# Fitting an antibody to the helical surface of GpW

The binder covers a mostly helical stretch of GpW, a protein from Betaproteobacteria, where leucine, valine and tyrosine side chains lie among negatively charged glutamates. It is an antibody Fv, made of a heavy-chain domain (VH) and a light-chain domain (VL). Every structure and binding effect described here is computed, not measured.

Target sequence: MSAACTANQLQQARARLQAYLAAEVRILESQEYVIGNGGTARRNRRADLESVQAGIKEVRAEIQRLESLAEPRVAYIRPY

Starting design: VH: DVQLQESGPSLVKPSQTLSLTCSVTGDSVTRNVWSWIRKFPGNRLEYMGYVNIKGNTNYNPSLKSRISITRDTSKNQYYLDLNSVTTEDTATYYCANLLLRYWGQGTLVTVSA VL: DIVLTQSPATLSVTPGNSVSLSCRASQSVDILLHWYQQKSHESPRLLIKYRYYRNSGIPSRFSGSGSGTDFTLSINSVETEDFGMYFCQQSRKNPFTFGGGTKLEIK

Numbering runs sequentially along each chain, without an antibody scheme. Each round tests one or more substitutions against the parent sequence, the best design up to that point.

## Around target Y33 and E29

Problem: In round 1, VH N32 in CDR-H1 has no steady contact with the target. What does N32R do?

Solution: Computed binding goes down, and the variant has no reliable placement on GpW. Arginine might seem suited to an acidic surface, but it may be too long for this spot.

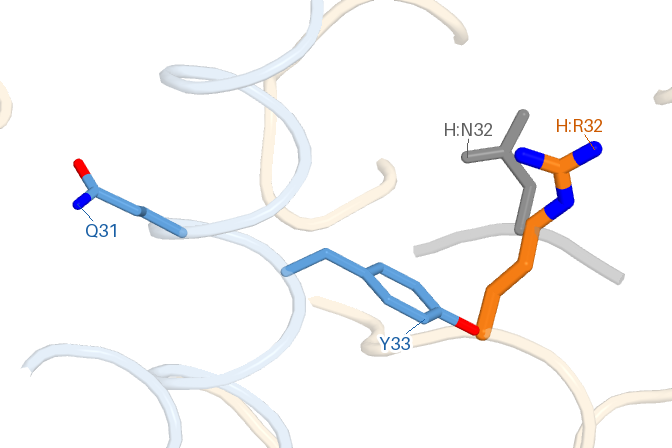
VH N32R near target Q31 and Y33, with the old side chain gray, the new one orange and target residues blue. Each close-up shows one of several predicted models, with close polar atoms joined by dashes; some don't hold up in repeat predictions, and the text doesn't count them.

Problem: VH L99 in CDR-H3 packs against target E29. How does L99E fare in round 2?

Solution: It brings a large predicted loss, and the model cannot settle on a complex. The substitution probably replaces useful hydrophobic packing with repulsion between negative charges.

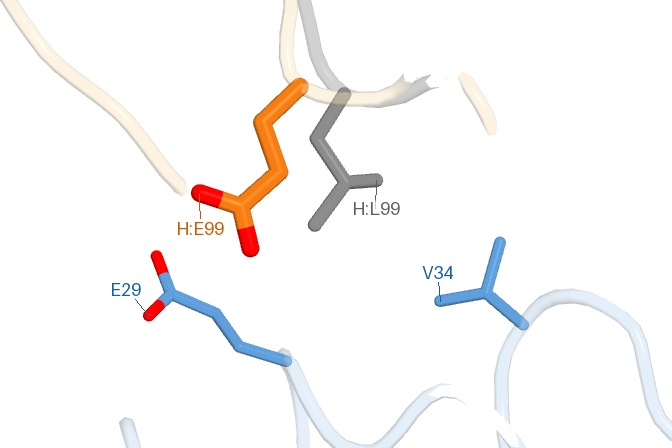
VH L99E on the parent's pose, near target E29 and V34.

Problem: VL Y50 in CDR-L2 rests on target L28 and E29. What happens with Y50Q in round 3?

Solution: The variant is expected to be a much weaker binder, with no dependable pose. Glutamine can form hydrogen bonds, but likely cannot replace the broad face of the ring.

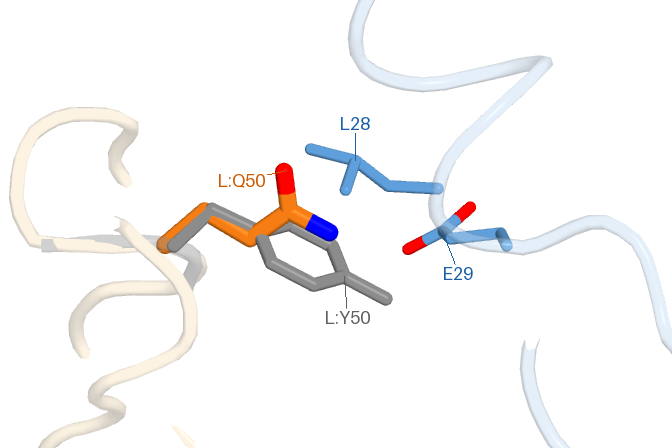
VL Y50Q on the parent's pose, near target L28 and E29.

## The CDR3 loops

Problem: Round 4 tries VL F96K in CDR-L3, where the phenylalanine makes no lasting target contact. What follows?

Solution: Computed binding goes up, and F96K enters the parent sequence. The lysine makes no lasting contact either, but VH Y50 shifts from target I35 to G36, while VH N52 hydrogen-bonds to the G36 backbone and packs on target N37. The benefit looks indirect, perhaps from resettled loops or extra positive charge near an acidic surface.

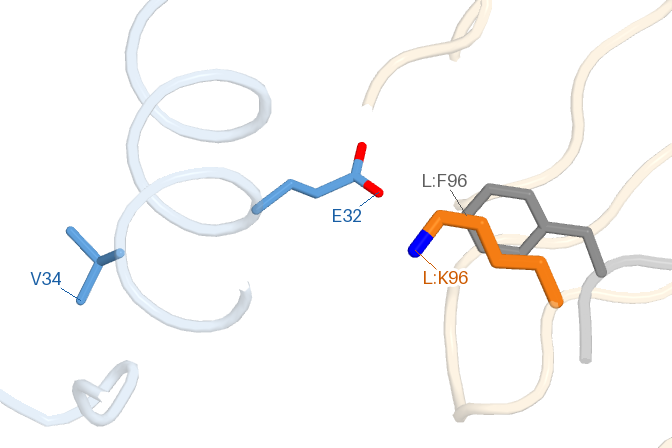
VL F96K near target E32 and V34.

Problem: VH L98 in CDR-H3 lies against target Y33. What is the effect of L98G in round 5?

Solution: Predicted binding drops sharply. Glycine loses the Y33 contact, and VH Y50 and N52 lose their hold on target G36 and N37. A bulky side chain here seems to support the neighboring loop as well as touch the target.

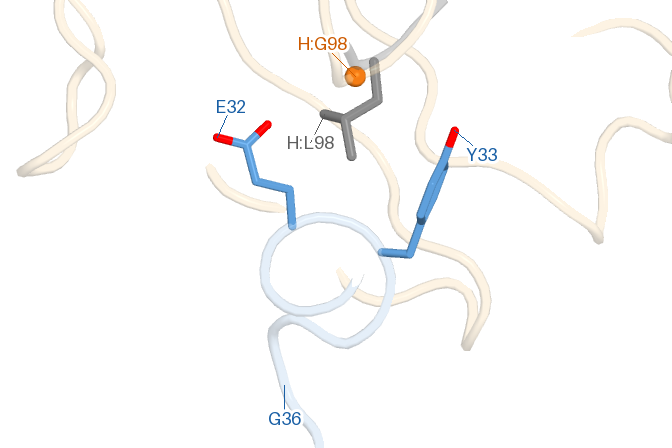
VH L98G near target E32, Y33 and G36.

Problem: VL N94 in CDR-L3 has no regular partner on the target. Does N94L change anything in round 6?

Solution: Computed binding stays about level, so the parent sequence stands. Leucine finds no partner either. Elsewhere, VL K96 gains a salt bridge to target E32, VH L98 packs on E32, and VH Y50 hydrogen-bonds to the target G36 backbone. VL Y50 loses its packing on E32 and VL S91 its hydrogen bond there, so the changes may cancel.

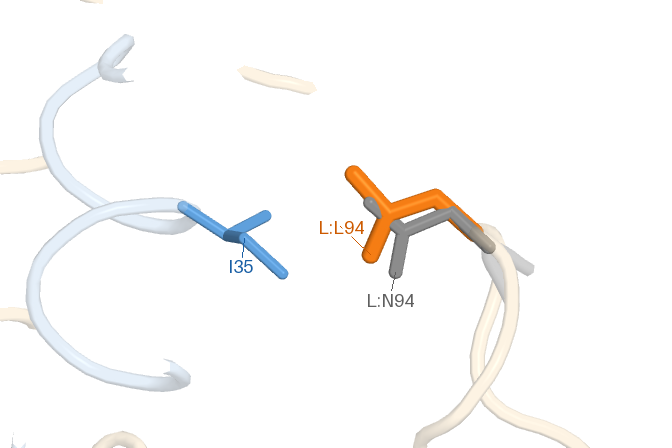
VL N94L near target I35.

## CDR-L2 and target E24

Problem: VL Y52 only grazes target L21 and R60. What comes of Y52A in round 7?

Solution: Predicted binding hardly moves, and the tyrosine stays. Alanine makes no steady contact, which suggests that the ring contributes little in this parent.

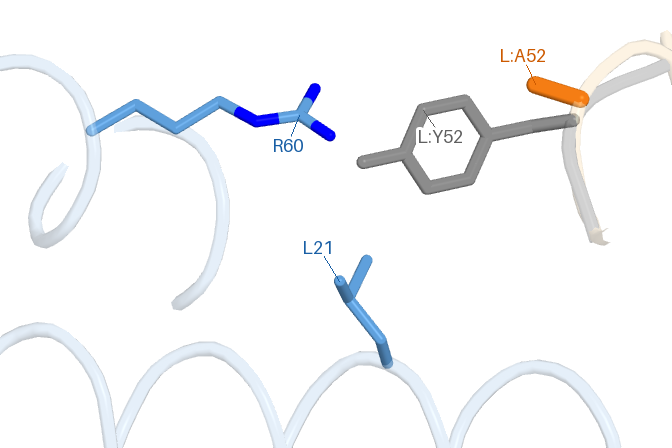
VL Y52A near target L21 and R60.

Problem: VL Y53 packs on target L21 and V25 and hydrogen-bonds to E24. How does Y53H compare in round 8?

Solution: It gives a predicted gain and is carried forward. Histidine keeps those interactions and also packs on E24. Meanwhile, VL K49 reaches target V25 and VL Y52 gains a hydrogen bond to E24. The smaller ring may let the loop sit closer to the helix.

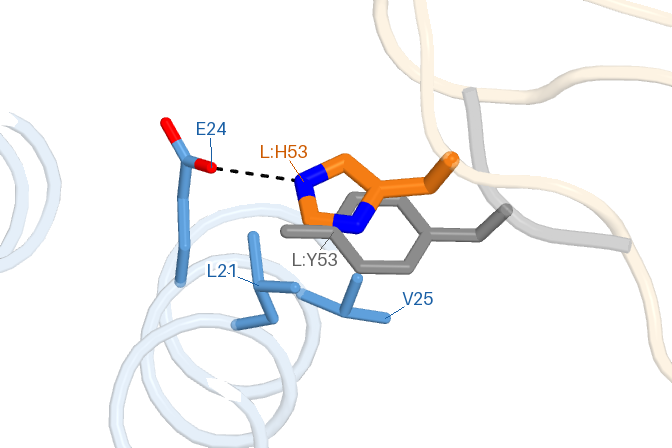
VL Y53H near target L21, E24 and V25.

## Across the site, from target N37 to L21

Problem: VH I53 in CDR-H2 packs on target N37 and hydrogen-bonds to it through its backbone. What does round 9's I53P do?

Solution: The variant is expected to be a weaker binder. Proline keeps the packing but loses the hydrogen bond. It has no backbone NH, and its rigid ring may also force an awkward shape on the loop.

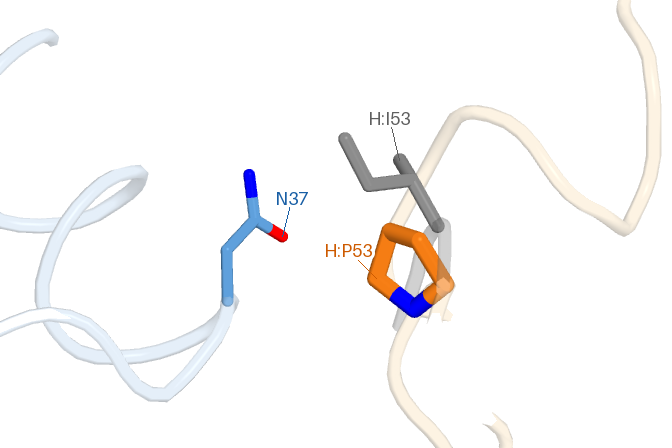
VH I53P near target N37.

Problem: Round 10 returns to VH L98, which packs on target Y33. How does L98F perform?

Solution: There is no clear predicted change, and the parent sequence keeps its leucine. Phenylalanine spreads over target E32, Y33 and G36, so the larger ring fits, but wider contact alone brings no evident benefit.

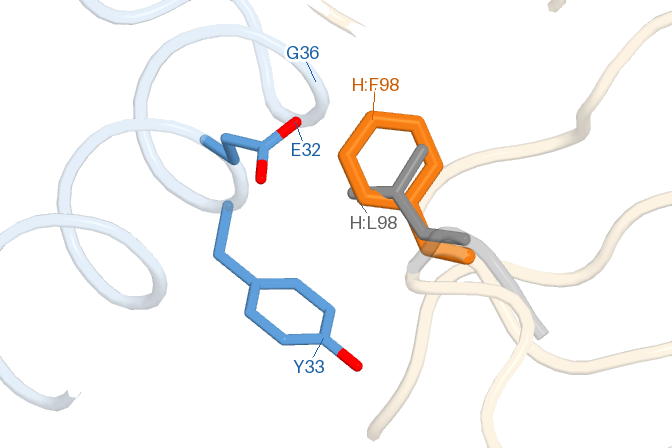
VH L98F near target E32, Y33 and G36.

Problem: Round 11 combines VH I53N with VL Y50N/H53R. In the parent, VH I53 holds target N37, VL Y50 covers L28, E29 and E32, and VL H53 covers L21, E24 and V25. What is the result?

Solution: Computed binding falls steeply, leaving no credible pose. Removing the VL Y50 ring is a plausible cause, given round 3, but the substitutions cannot be judged separately.

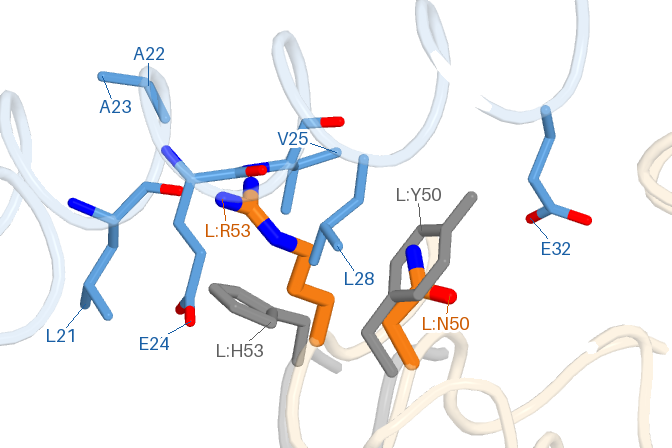
VL Y50N/H53R on the parent's pose, near target residues including L21, E24, V25, L28 and E32.

Problem: Round 12 combines VH L98F with VL I31L/L32F. VH L98 packs on target Y33, while in CDR-L1, VL I31 packs on target L28 and VL L32 just brushes it. How does the set fare?

Solution: The variant is expected to be a stronger binder and becomes the parent sequence. VH F98 covers target E32, Y33 and G36, VL L31 stays on L28, and VL F32 packs on L28 and E32. VL Y50 adds packing on target V25 and a hydrogen bond to the E29 backbone, while VL K49 loses its salt bridge to E29.

Fuller coverage of the helix may explain the gain. Since L98F alone is neutral, the VL pair probably contributes, but no single substitution can take the credit.

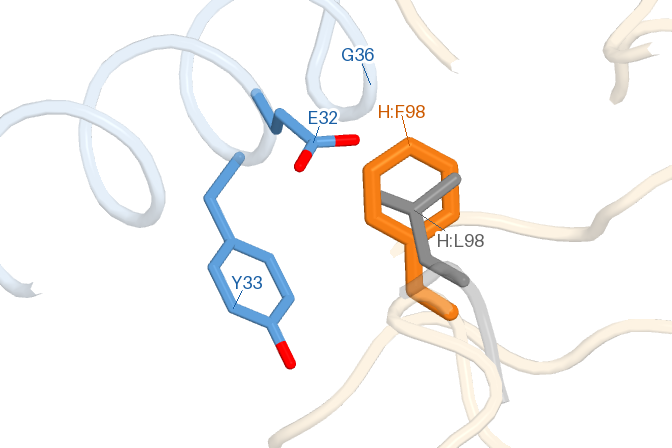
VH L98F near target E32, Y33 and G36.

## The helix face and its margins

Problem: VL Y50 now packs on target V25, L28, E29 and E32, and hydrogen-bonds to E32 and the E29 backbone. What does Y50E do in round 13?

Solution: The predicted loss is large, and the binder's position becomes uncertain. As with glutamine, the missing ring probably matters, and glutamate may also repel target E29 and E32.

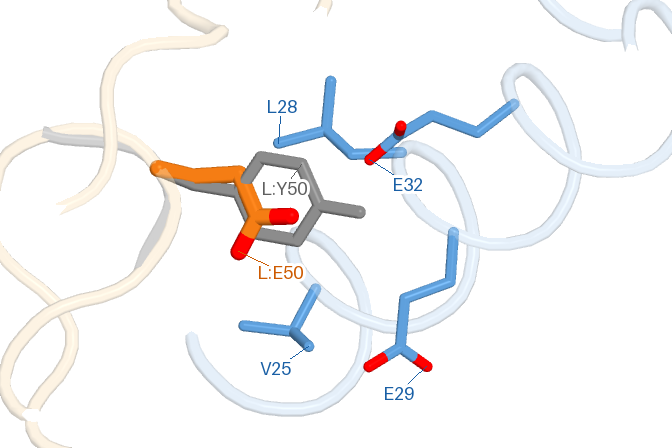
VL Y50E on the parent's pose, near target V25, L28, E29 and E32.

Problem: VH R101 in CDR-H3 forms a salt bridge with target E29. What happens with R101L in round 14?

Solution: Computed binding goes down a long way, and no convincing complex emerges. Leucine cannot pair with the glutamate, whose charge is likely left poorly compensated.

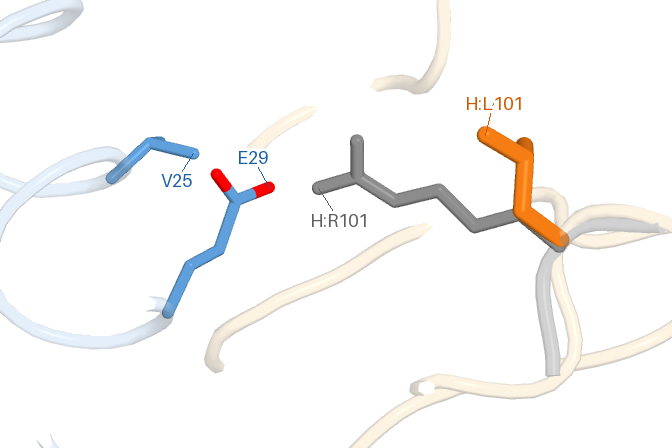
VH R101L on the parent's pose, near target V25 and E29.

Problem: Round 15 tries VL K49L/Y50N/Y52R. The framework residue K49 packs on target V25, Y50 spans V25 to E32, and Y52 packs on L21 and hydrogen-bonds to E24. How does this variant compare?

Solution: It is expected to be a far weaker binder and cannot be placed with confidence. Loss of the VL Y50 ring again looks likely to matter, though the other substitutions may share the blame.

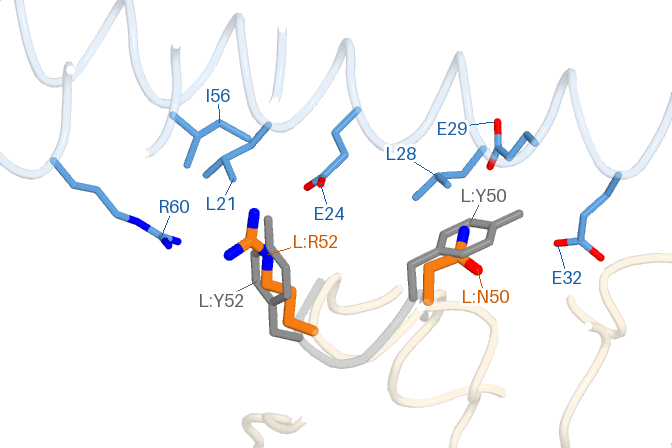
VL Y50N/Y52R on the parent's pose, near target residues including L21, E24, L28, E29 and E32.

Problem: VH V33 in CDR-H1 sits against target Y33. What does V33N do in round 16?

Solution: Predicted binding is essentially unchanged, and valine stays. Asparagine only skims target Y33, G36 and N37, and VH I53 loses its backbone hydrogen bond to N37. That bond appears dispensable here, so its loss may not fully explain the proline result in round 9.

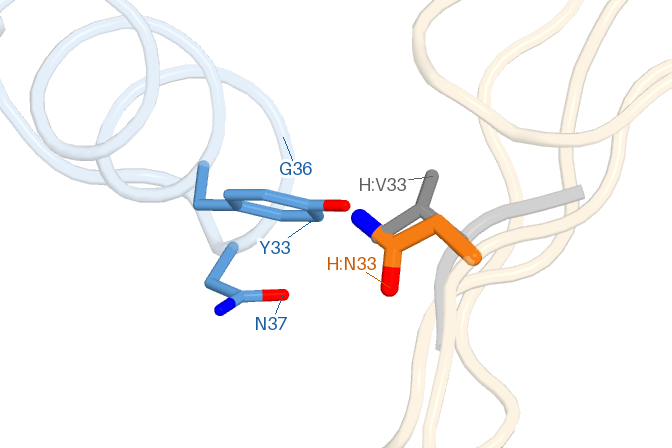
VH V33N near target Y33, G36 and N37.

Problem: VL H53 packs on target L21, E24 and V25 and hydrogen-bonds to E24. What does restoring tyrosine with H53Y do in round 17?

Solution: Computed binding goes down, so histidine remains. Tyrosine makes the same contacts, which therefore do not explain the difference, but the preference agrees with round 8.

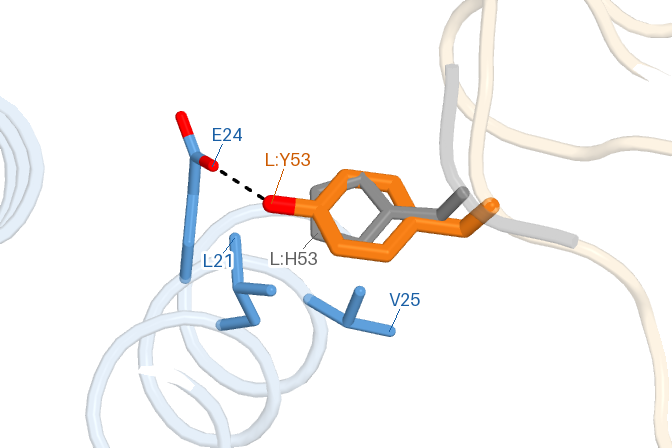
VL H53Y near target L21, E24 and V25.

## The whole interface

The best design is the one from round 12, carrying VH L98F and VL I31L/L32F/Y53H/F96K. It has a confidently modelled interface and is expected to be a much stronger binder than the starting design.

Final design: VH: DVQLQESGPSLVKPSQTLSLTCSVTGDSVTRNVWSWIRKFPGNRLEYMGYVNIKGNTNYNPSLKSRISITRDTSKNQYYLDLNSVTTEDTATYYCANFLLRYWGQGTLVTVSA VL: DIVLTQSPATLSVTPGNSVSLSCRASQSVDLFLHWYQQKSHESPRLLIKYRYHRNSGIPSRFSGSGSGTDFTLSINSVETEDFGMYFCQQSRKNPKTFGGGTKLEIK

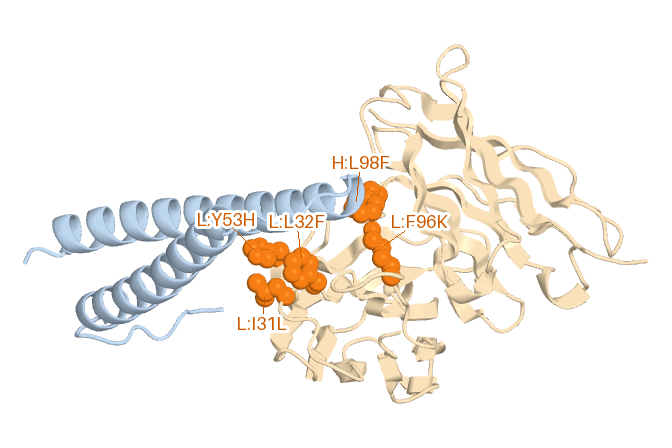
The final complex, with the target pale blue, the binder pale orange and side chains that differ from the start as orange spheres.

## What GpW wants from a binder

The predictions favor broad packing along the target helix, with polar partners for its glutamates. At the center, they favor tyrosine at VL 50 across target V25, L28, E29 and E32, leucine at VH 99 against E29, and arginine at VH 101 to pair with that glutamate's charge. VH 98 needs hydrophobic bulk against target Y33, from either leucine or phenylalanine.

Toward the edges, the predictions prefer histidine to tyrosine at VL 53, facing target L21, E24 and V25, and lysine to phenylalanine at VL 96, despite its lack of steady contact. Leucine at VL 31 and phenylalanine at VL 32, both over target L28, are favored as a set with VH F98. VL 52, VL 94 and VH 33 tolerate the single substitutions tried.

The changes to avoid, by these predictions, are glutamate at VH 99 or VL 50, loss of the VL Y50 ring or the VH R101 charge, glycine at VH 98, proline at VH 53 and arginine at VH 32.